The nanobody studied here covers a mixed surface on immunity protein 45 of a polymorphic toxin system from Krasilnikovia cinnamomea. Strands, loops and a short helical stretch meet there, presenting aromatic, aliphatic and charged side chains. Everything said here about structures and binding is computed rather than measured.

Target sequence: MPEKDGTVKHQGKVATPRVSAAAWTELTGYRAEYLSRGTVLRCPADYPYESVVDFLLIEDLESPSGFSLLVATGYKAGITLVRLPAEALLLRDGIRAVDRAWLVANWNAWIYERGPEGVLVAENYLAIDDPGDRDHG

Starting nanobody: QVQLVESGGGLVQPRGSLRLSCAASGFDVDDYEMSWYRQAPGKEREMVSTINSIFGGKNYSDSVKGRFTISRDNAKNTVYLHMNSLKPEDTAVYYCNAQRGSGDPWGQGTQVTVSS

Predicted complex (target, then binder):
Amino acid sequence: MPEKDGTVKHQGKVATPRVSAAAWTELTGYRAEYLSRGTVLRCPADYPYESVVDFLLIEDLESPSGFSLLVATGYKAGITLVRLPAEALLLRDGIRAVDRAWLVANWNAWIYERGPEGVLVAENYLAIDDPGDRDHG
Amino acid sequence: QVQLVESGGGLVQPRGSLRLSCAASGFDVDDYEMSWYRQAPGKEREMVSTINSIFGGKNYSDSVKGRFTISRDNAKNTVYLHMNSLKPEDTAVYYCNAQRGSGDPWGQGTQVTVSS
């Protein structure tokens, strides 16, 4: 249960991802107002694409918003999917990030006609630790 | 050899229609963001429309929304710009572009002239 408004309001602060152990939540039900760089969007897709394609939200200073979606998985990994427009930029109290509501509302047109339903969000990829590299107590 | 060749421009009356083509060689058009830009005399080149890689999400400048449609035919390795309800303000040289990173290829352009 949140004890107060969870918004980040520090001036001059770069929006940082909220760390989670690759916990996936629905984009359309995601409660945060913005998506930070490093956010992963897991998108259901149809033939000829893989059944699921991940996108990484990256900073891209050549993008009008300063952000792009990079294809992170599949045989097209490494390709920039889209440079997000200026309207996708959320600027609030010194925070720069992607506006979640804009992204949901414009998903069909800008990203994929299938729509935003079923798209999952993770705040980052969790690096896999070597299970054999364990310290004793 | 990467090459983009635009075609389909011409002289058209107001409220007319045209289809521009951008034939690509040396790469697959669905691997990259493909864009149409235009440049009128004395003006800066401006984005008209884009189609993103893979899924083919589309976007348009406010000046052409509802009138122009971008599309892609992967079998012909070609991107199209379907222009309807043309206005004199649409007069420009239209350019196709592929966002491939450093050294983005551009075509030579195709002239569209909308006259009374």
């Amino acid at each position: 249960m949140p004890e107060k408004d969870g918004t980040v309001k520090h001036q001059g602060k770069v929006a940082t991802p909220r760390v989670s152990a690759a916990a996936w939540t629905e984009l359309t039900g995601y409660r945060a107002e913005y998506l930070s760089r490093g956010t992963v969007l897991r998108c259901p897709a149809d033939y000829p694409y893989e059944s699921v394609v991940d996108f990484l939200l990256i900073e891209d200073l050549e993008s009008p918003s300063g952000f792009s979606l990079l294809v992170a998985t599949g045989y097209k990994a490494g390709i920039t999917l889209v440079r997000l427009p200026a309207e996708a930029l959320l600027l609030r109290d010194g925070i720069r990030a992607v506006d979640r509501a804009w992204l949901v509302a414009n998903w069909n047109a800008w990203i994929y006609e299938r729509g935003p339903e079923g798209v999952l969000v993770a705040e980052n990829y969790l690096a896999i630790d070597d299970p054999g590299d364990r310290d004793h107590g | 050899q990467v090459q983009l060749v635009e075609s389909g421009g011409g002289l058209v009356q107001p409220r007319g229609s045209l289809r521009l083509s951008c034939a690509a060689s040396g790469f697959d058009v669905d691997d990259y963001e493909m864009s149409w830009y235009r440049q009128a005399p004395g003006k800066e080149r401006e984005m008209v429309s884009t189609i993103n890689s893979i899924f083919g999400g589309k976007n348009y400048s406010d000046s052409v929304k509802g009138r122009f449609t971008i599309s892609r035919d992967n079998a012909k390795n070609t991107v199209y710009l379907h222009m309807n309800s043309l206005k004199p303000e649409d007069t420009a040289v239209y350019y196709c572009n592929a966002q491939r990173g450093s050294g983005d290829p551009w075509g030579q352009g195709t002239q569209v002239t909308v006259s009374s």

Numbering runs sequentially along each chain, not by an antibody scheme. At the start, the binder's CDR2 loop lies across a patch including the target's Y49, L81, W110 and Y112. From CDR1, D30 and D31 form salt bridges with target K76, while Q99 in CDR3 hydrogen-bonds to target R83. Every swap below is in the binder.

## Variant 1: I54→F

If I54→F is applied to the starting design, predicted binding goes up. In CDR2, the isoleucine rests against the target's Y49, V71, K76 and L81. Phenylalanine keeps the backbone hydrogen bond to Y49 and trades V71 for target V53 and F55. A broad ring probably fills this hydrophobic patch better. This variant becomes the current lead.

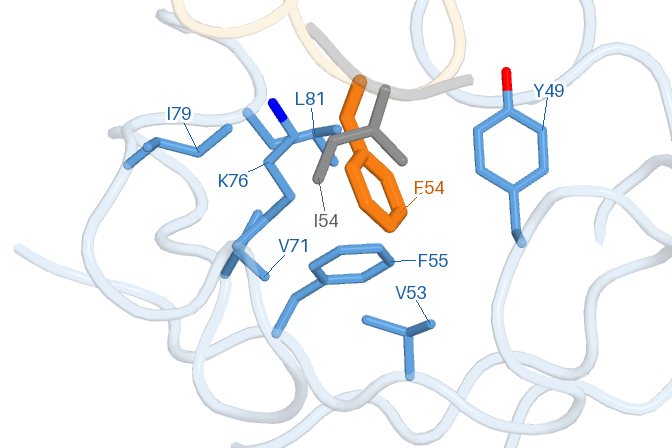
I54→F beside target Y49, V53, F55 and L81, with the old side chain gray, the new one orange and target residues blue. Each close-up shows one of several predicted models, with close polar atoms joined by dashes; a bond that most other predictions lack is treated as absent in the text.

## Variant 2: D31→V and N52→M

Bearing D31→V and N52→M, the binder is predicted to bind much less strongly. In the lead, D31 pairs with target K76, and N52 hydrogen-bonds to the backbone of target W110. Both replacements are nonpolar and poorly suited to those jobs. No reliable pose emerges, and either swap could be responsible.

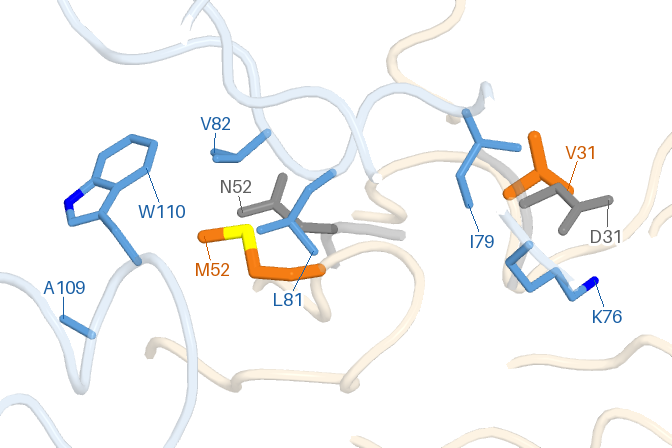
D31→V and N52→M, with target K76, I79, V82 and W110.

## Variant 3: F55→Y

Let's talk about F55→Y. It badly hurts predicted binding. The binder's F55 nestles among the target's C43, A45, Y49, F55, I111 and Y112, whereas the tyrosine variant has no dependable placement. The only addition is a hydroxyl, which may lack room or a hydrogen-bond partner in this greasy pocket.

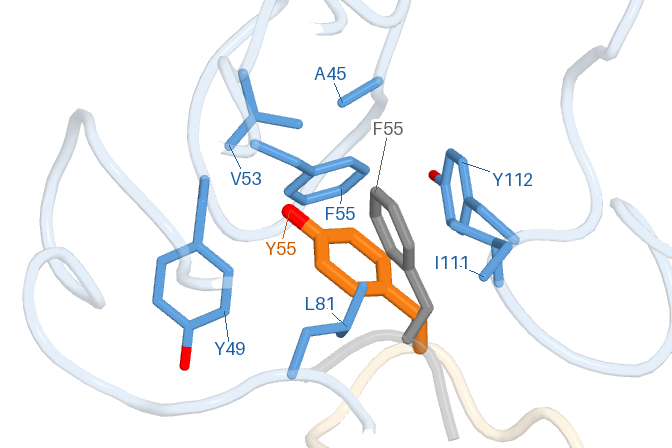
F55→Y among target A45, Y49, F55, I111 and Y112.

## Variant 4: G57→V

When G57→V is introduced into the current lead, modelled binding weakens. The glycine, in CDR2, only grazes target residues A109 to I111. Valine leans on target A109 and Y112, but the binder's N52 loses contact with target V82. The added bulk may shift the loop at a cost greater than the gain.

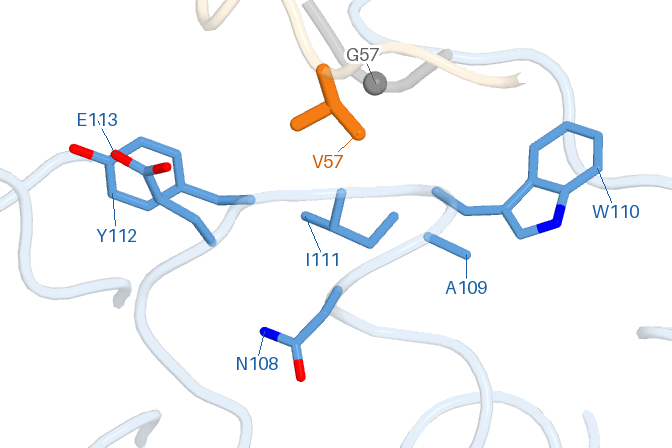
G57→V along the target stretch from N108 to E113.

## Variant 5: S53→A

If S53→A is applied, binding is expected to rise. The CDR2 serine hydrogen-bonds to the backbone of target T80 and L81, while alanine merely brushes I79, T80 and L81. These contacts do not explain the gain, although removing a hydroxyl may make the position cheaper to bury. A53 joins the current lead.

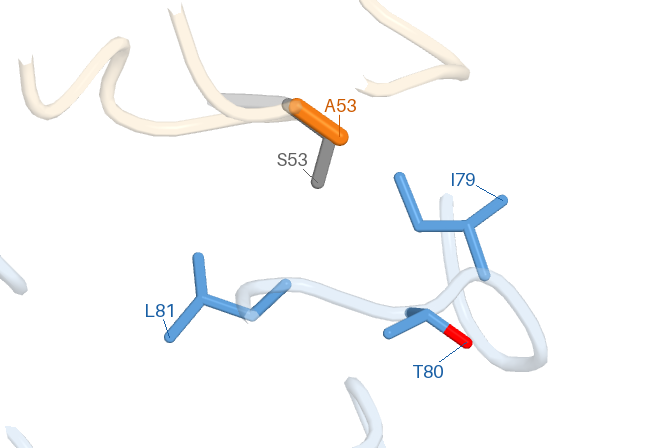
S53→A next to target I79, T80 and L81.

## Variant 6: E33→D

With E33→D, the binder's computed affinity falls sharply. Both acids at this CDR1 position form a salt bridge with target R83, so the contacts leave the drop unexplained. Aspartate is one carbon shorter and might reach the arginine only with strain. The lead keeps E33.

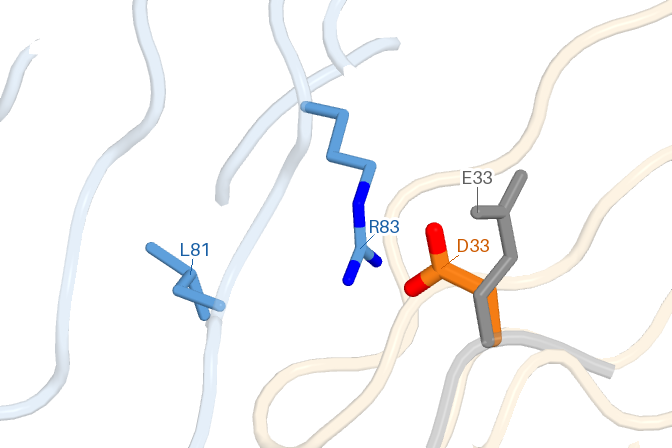
E33→D near target L81 and R83.

## Variant 7: F55→L and G56→T

Consider F55→L together with G56→T. The pair helps predicted binding. Leucine retains the target's Y49, F55, L81 and Y112 while giving up C43, A45 and I111. Threonine contacts target E113 and hydrogen-bonds to its backbone, where glycine had no lasting partner.

Elsewhere, the binder's E33 gains contact with target V82 and the R83 backbone, and N52 reaches target L81. The binder's F54 loses some packing and its hydrogen bond to target Y49. The loop seems to reseat, and neither swap can take sole credit. Both are carried forward.

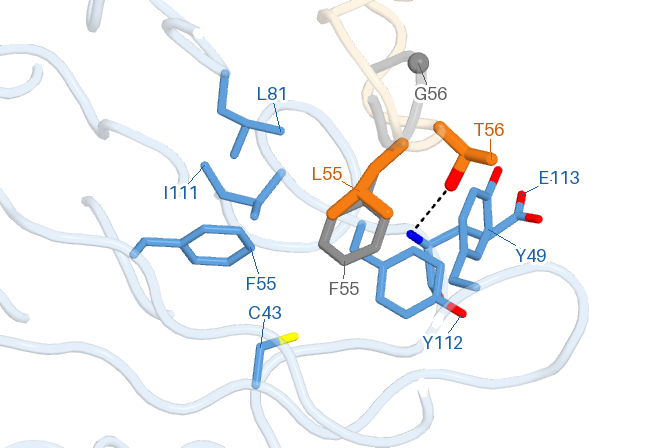
F55→L and G56→T, with target Y49, F55, L81, Y112 and E113.

## Variant 8: K58→V

When K58→V enters the current lead, predicted binding is weakened. Both residues make the same backbone-to-backbone hydrogen bond with target A109, but with valine the binder's T56 loses its hold on target E113. A side chain that branches close to the backbone may disturb this part of CDR2. K58 stays.

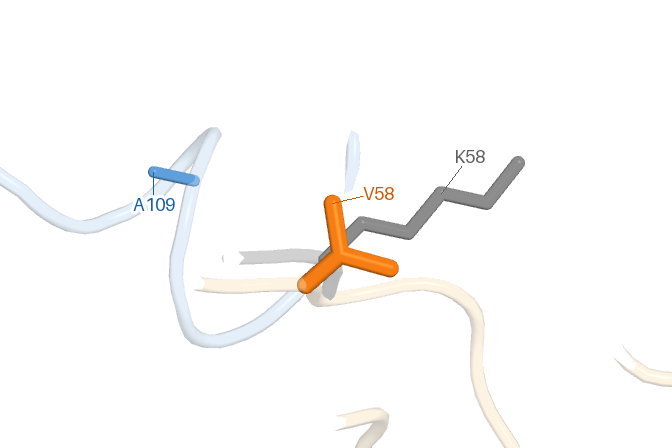
K58→V beside target A109.

## Variant 9: N52→Y

If N52→Y is applied, modelled binding drops steeply. The asparagine tucks against target L81 and V82 and hydrogen-bonds to the backbone of W110 and I111. With tyrosine, the complex has no trustworthy arrangement. This site probably needs a compact polar group, which would also fit the earlier result involving methionine.

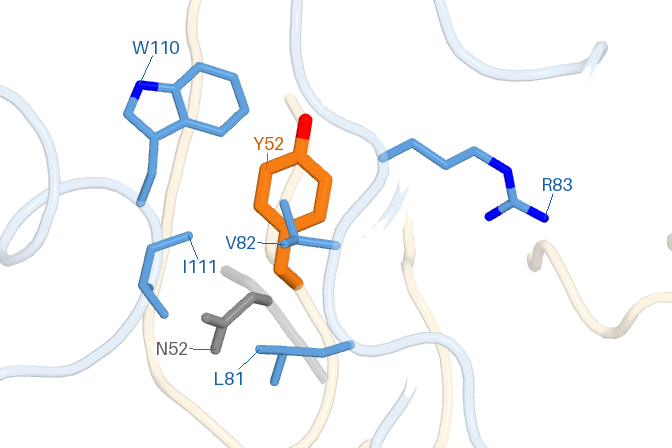
N52→Y amid target L81, V82, W110 and I111.

## Variant 10: F54→Q

Bearing F54→Q, the binder is expected to bind far less strongly. The lead's phenylalanine touches target Y49, V53, V71, Y75, K76 and L81, while the glutamine variant finds no convincing pose. A flexible polar amide is likely a poor substitute for a ring among so much hydrocarbon.

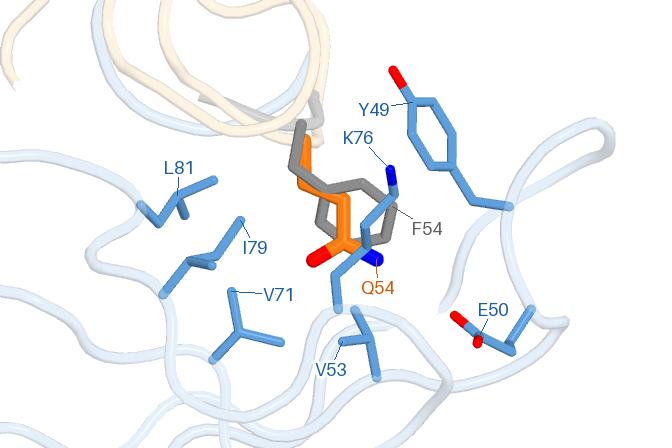
F54→Q, with target Y49, V53, V71, K76 and L81.

## Variant 11: T56→S and G57→N

Now take T56→S with G57→N. Together they greatly hurt predicted binding. Serine fails to keep threonine's contacts with target E113. Asparagine hydrogen-bonds to the backbone of target N108 and I111 and lies against I111 and Y112, where glycine had a backbone bond to I111.

The binder's F54 regains its bond to target Y49, but E33 loses target V82 and the R83 backbone, and K58 loses target A109. Those scattered losses suggest a displaced binder, though this pair alone cannot show which swap is responsible.

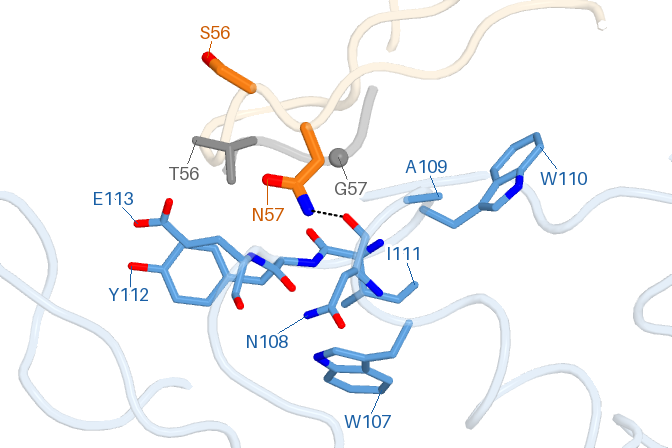
T56→S and G57→N beside target N108, I111, Y112 and E113.

## Variant 12: G57→N

When G57→N is introduced alone, computed binding is severely weakened. Glycine's backbone bond to target I111 gives way to a complex with no reliable pose. This swap is therefore sufficient for a large loss without T56→S. As with valine, a side chain here may crowd the close approach between the two backbones.

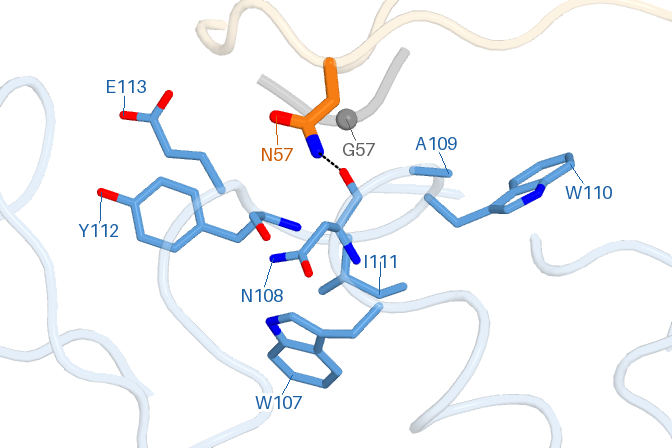
G57→N along the target stretch from W107 to E113.

## Variant 13: F54→R

If F54→R is applied, predicted binding goes far down. The binder adopts a different pose, in which the arginine forms a salt bridge with target E113 instead of occupying phenylalanine's patch around Y49, V71 and L81. As with glutamine, the likely cost is lost hydrophobic packing, which the new charge pair does not repay.

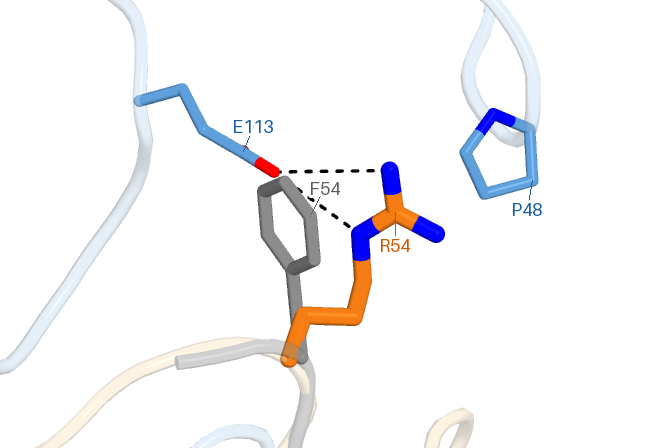
F54→R with target P48 and E113, the old binder laid onto the new pose.

## Variant 14: T56→N and N59→V

Bearing T56→N and N59→V, the binder is predicted to bind more strongly. Position 56 exchanges its contacts with target E113 for a hydrogen bond to target Y49. At position 59, valine drops asparagine's hydrogen bonds to target A109 and W110 but still sits against both, plausibly a good match for a methyl group and an indole ring.

The binder's F54 recovers its backbone bond to target Y49 and exchanges target V53 for I79, while G57 loses its bond to target I111. The credit cannot be divided between the swaps, and both enter the current lead.

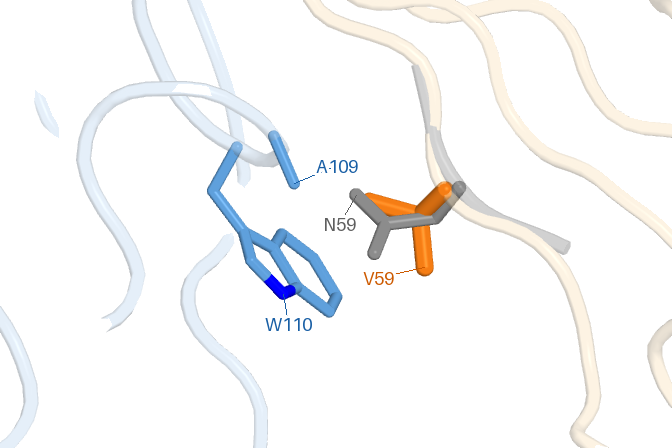
N59→V against target A109 and W110.

## Variant 15: D31→Q and G101→K

Let's look at D31→Q with G101→K. They sharply reduce expected binding. Glutamine forfeits the salt bridge to target K76 and only skims I79. In CDR3, glycine lies at the fringe of target E62 and R83, and lysine just grazes E62 without forming a salt bridge. The lost charge pair is a plausible cause, but the lysine may contribute.

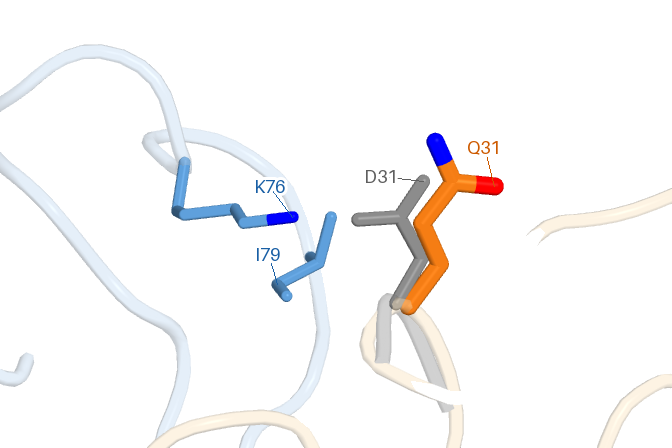
D31→Q near target K76 and I79.

## Variant 16: G57→F and V59→N

When G57→F and V59→N are introduced, predicted binding is greatly weakened. In the lead, G57 skirts target A109 to I111 and V59 rests on A109 and W110; the variant has no credible pose. Asparagine occupied position 59 in earlier leads, so the bulky ring at 57 is the likelier cause, though it is not tested alone.

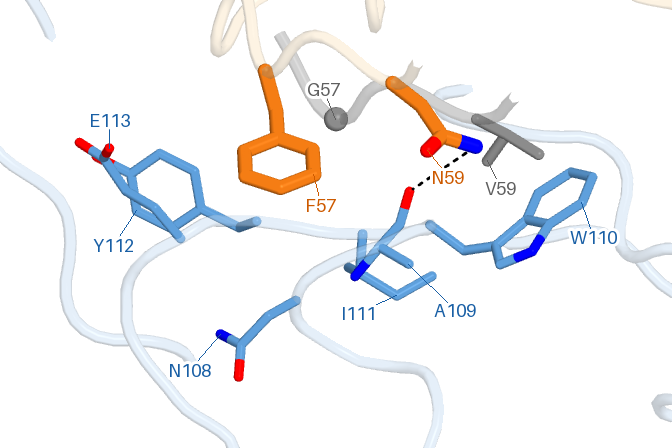
G57→F and V59→N beside target A109, W110, I111 and Y112.

## Variant 17: L55→G and K58→T

If L55→G and K58→T are applied, modelled binding plunges and no dependable pose remains. Glycine removes the side chain that meets the target's Y49, F55, L81 and Y112. Threonine adds a branch, as valine did, at the residue whose backbone bonds to target A109. An emptied pocket seems the larger problem, but both swaps may matter.

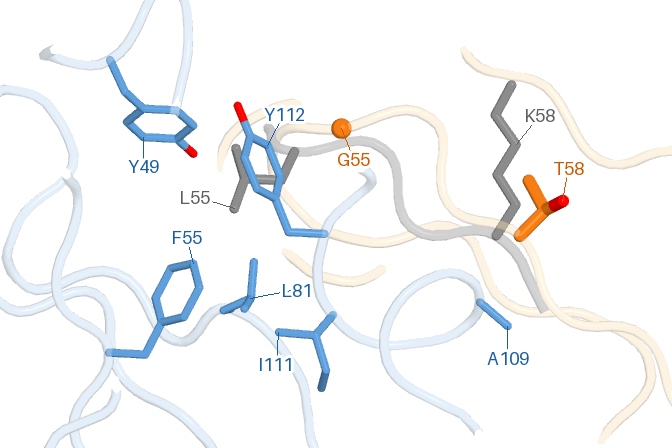
L55→G and K58→T, with target Y49, F55, L81, A109 and Y112.

## What this target wants

The best design overall is variant 14, which carries S53→A, I54→F, F55→L, G56→N and N59→V relative to the start. It is predicted to bind far better than the starting nanobody, with a confidently modelled interface.

Final sequence: QVQLVESGGGLVQPRGSLRLSCAASGFDVDDYEMSWYRQAPGKEREMVSTINAFLNGKVYSDSVKGRFTISRDNAKNTVYLHMNSLKPEDTAVYYCNAQRGSGDPWGQGTQVTVSS

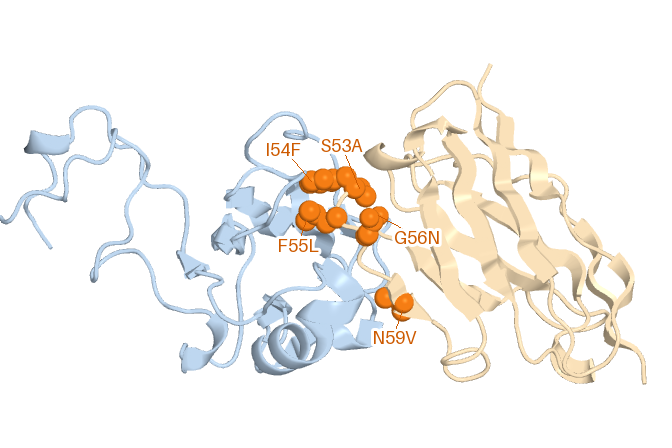
The whole final complex, with the target pale blue, the binder pale orange and side chains that differ from the start as orange spheres.

The predictions favor an interface carried by CDR2, with hydrophobic side chains at binder positions 54 and 55. Phenylalanine suits 54, facing target Y49, V71 and L81. Leucine or phenylalanine serves at 55, against the target's F55 and Y112. Polar or charged residues at 54, and tyrosine at 55, are best avoided.

Around that core, the predictions favor compact residues in the binder: asparagine at 52 to bond with the backbone of target W110 and I111, alanine at 53, and glycine at 57, where every replacement tried accompanies a loss. Lysine is preferred to valine at 58. The binder's N56, bonding to target Y49, and V59, against target W110, are supported only as a pair.

In CDR1, the predictions favor keeping the acids: D30 and D31 face target K76, although D30 is never varied and D31 changes only alongside other swaps. Near target R83, position 33 needs glutamate rather than the shorter aspartate. An added contact is a poor reason by itself to accept a swap, since several variants gain one and still lose predicted affinity.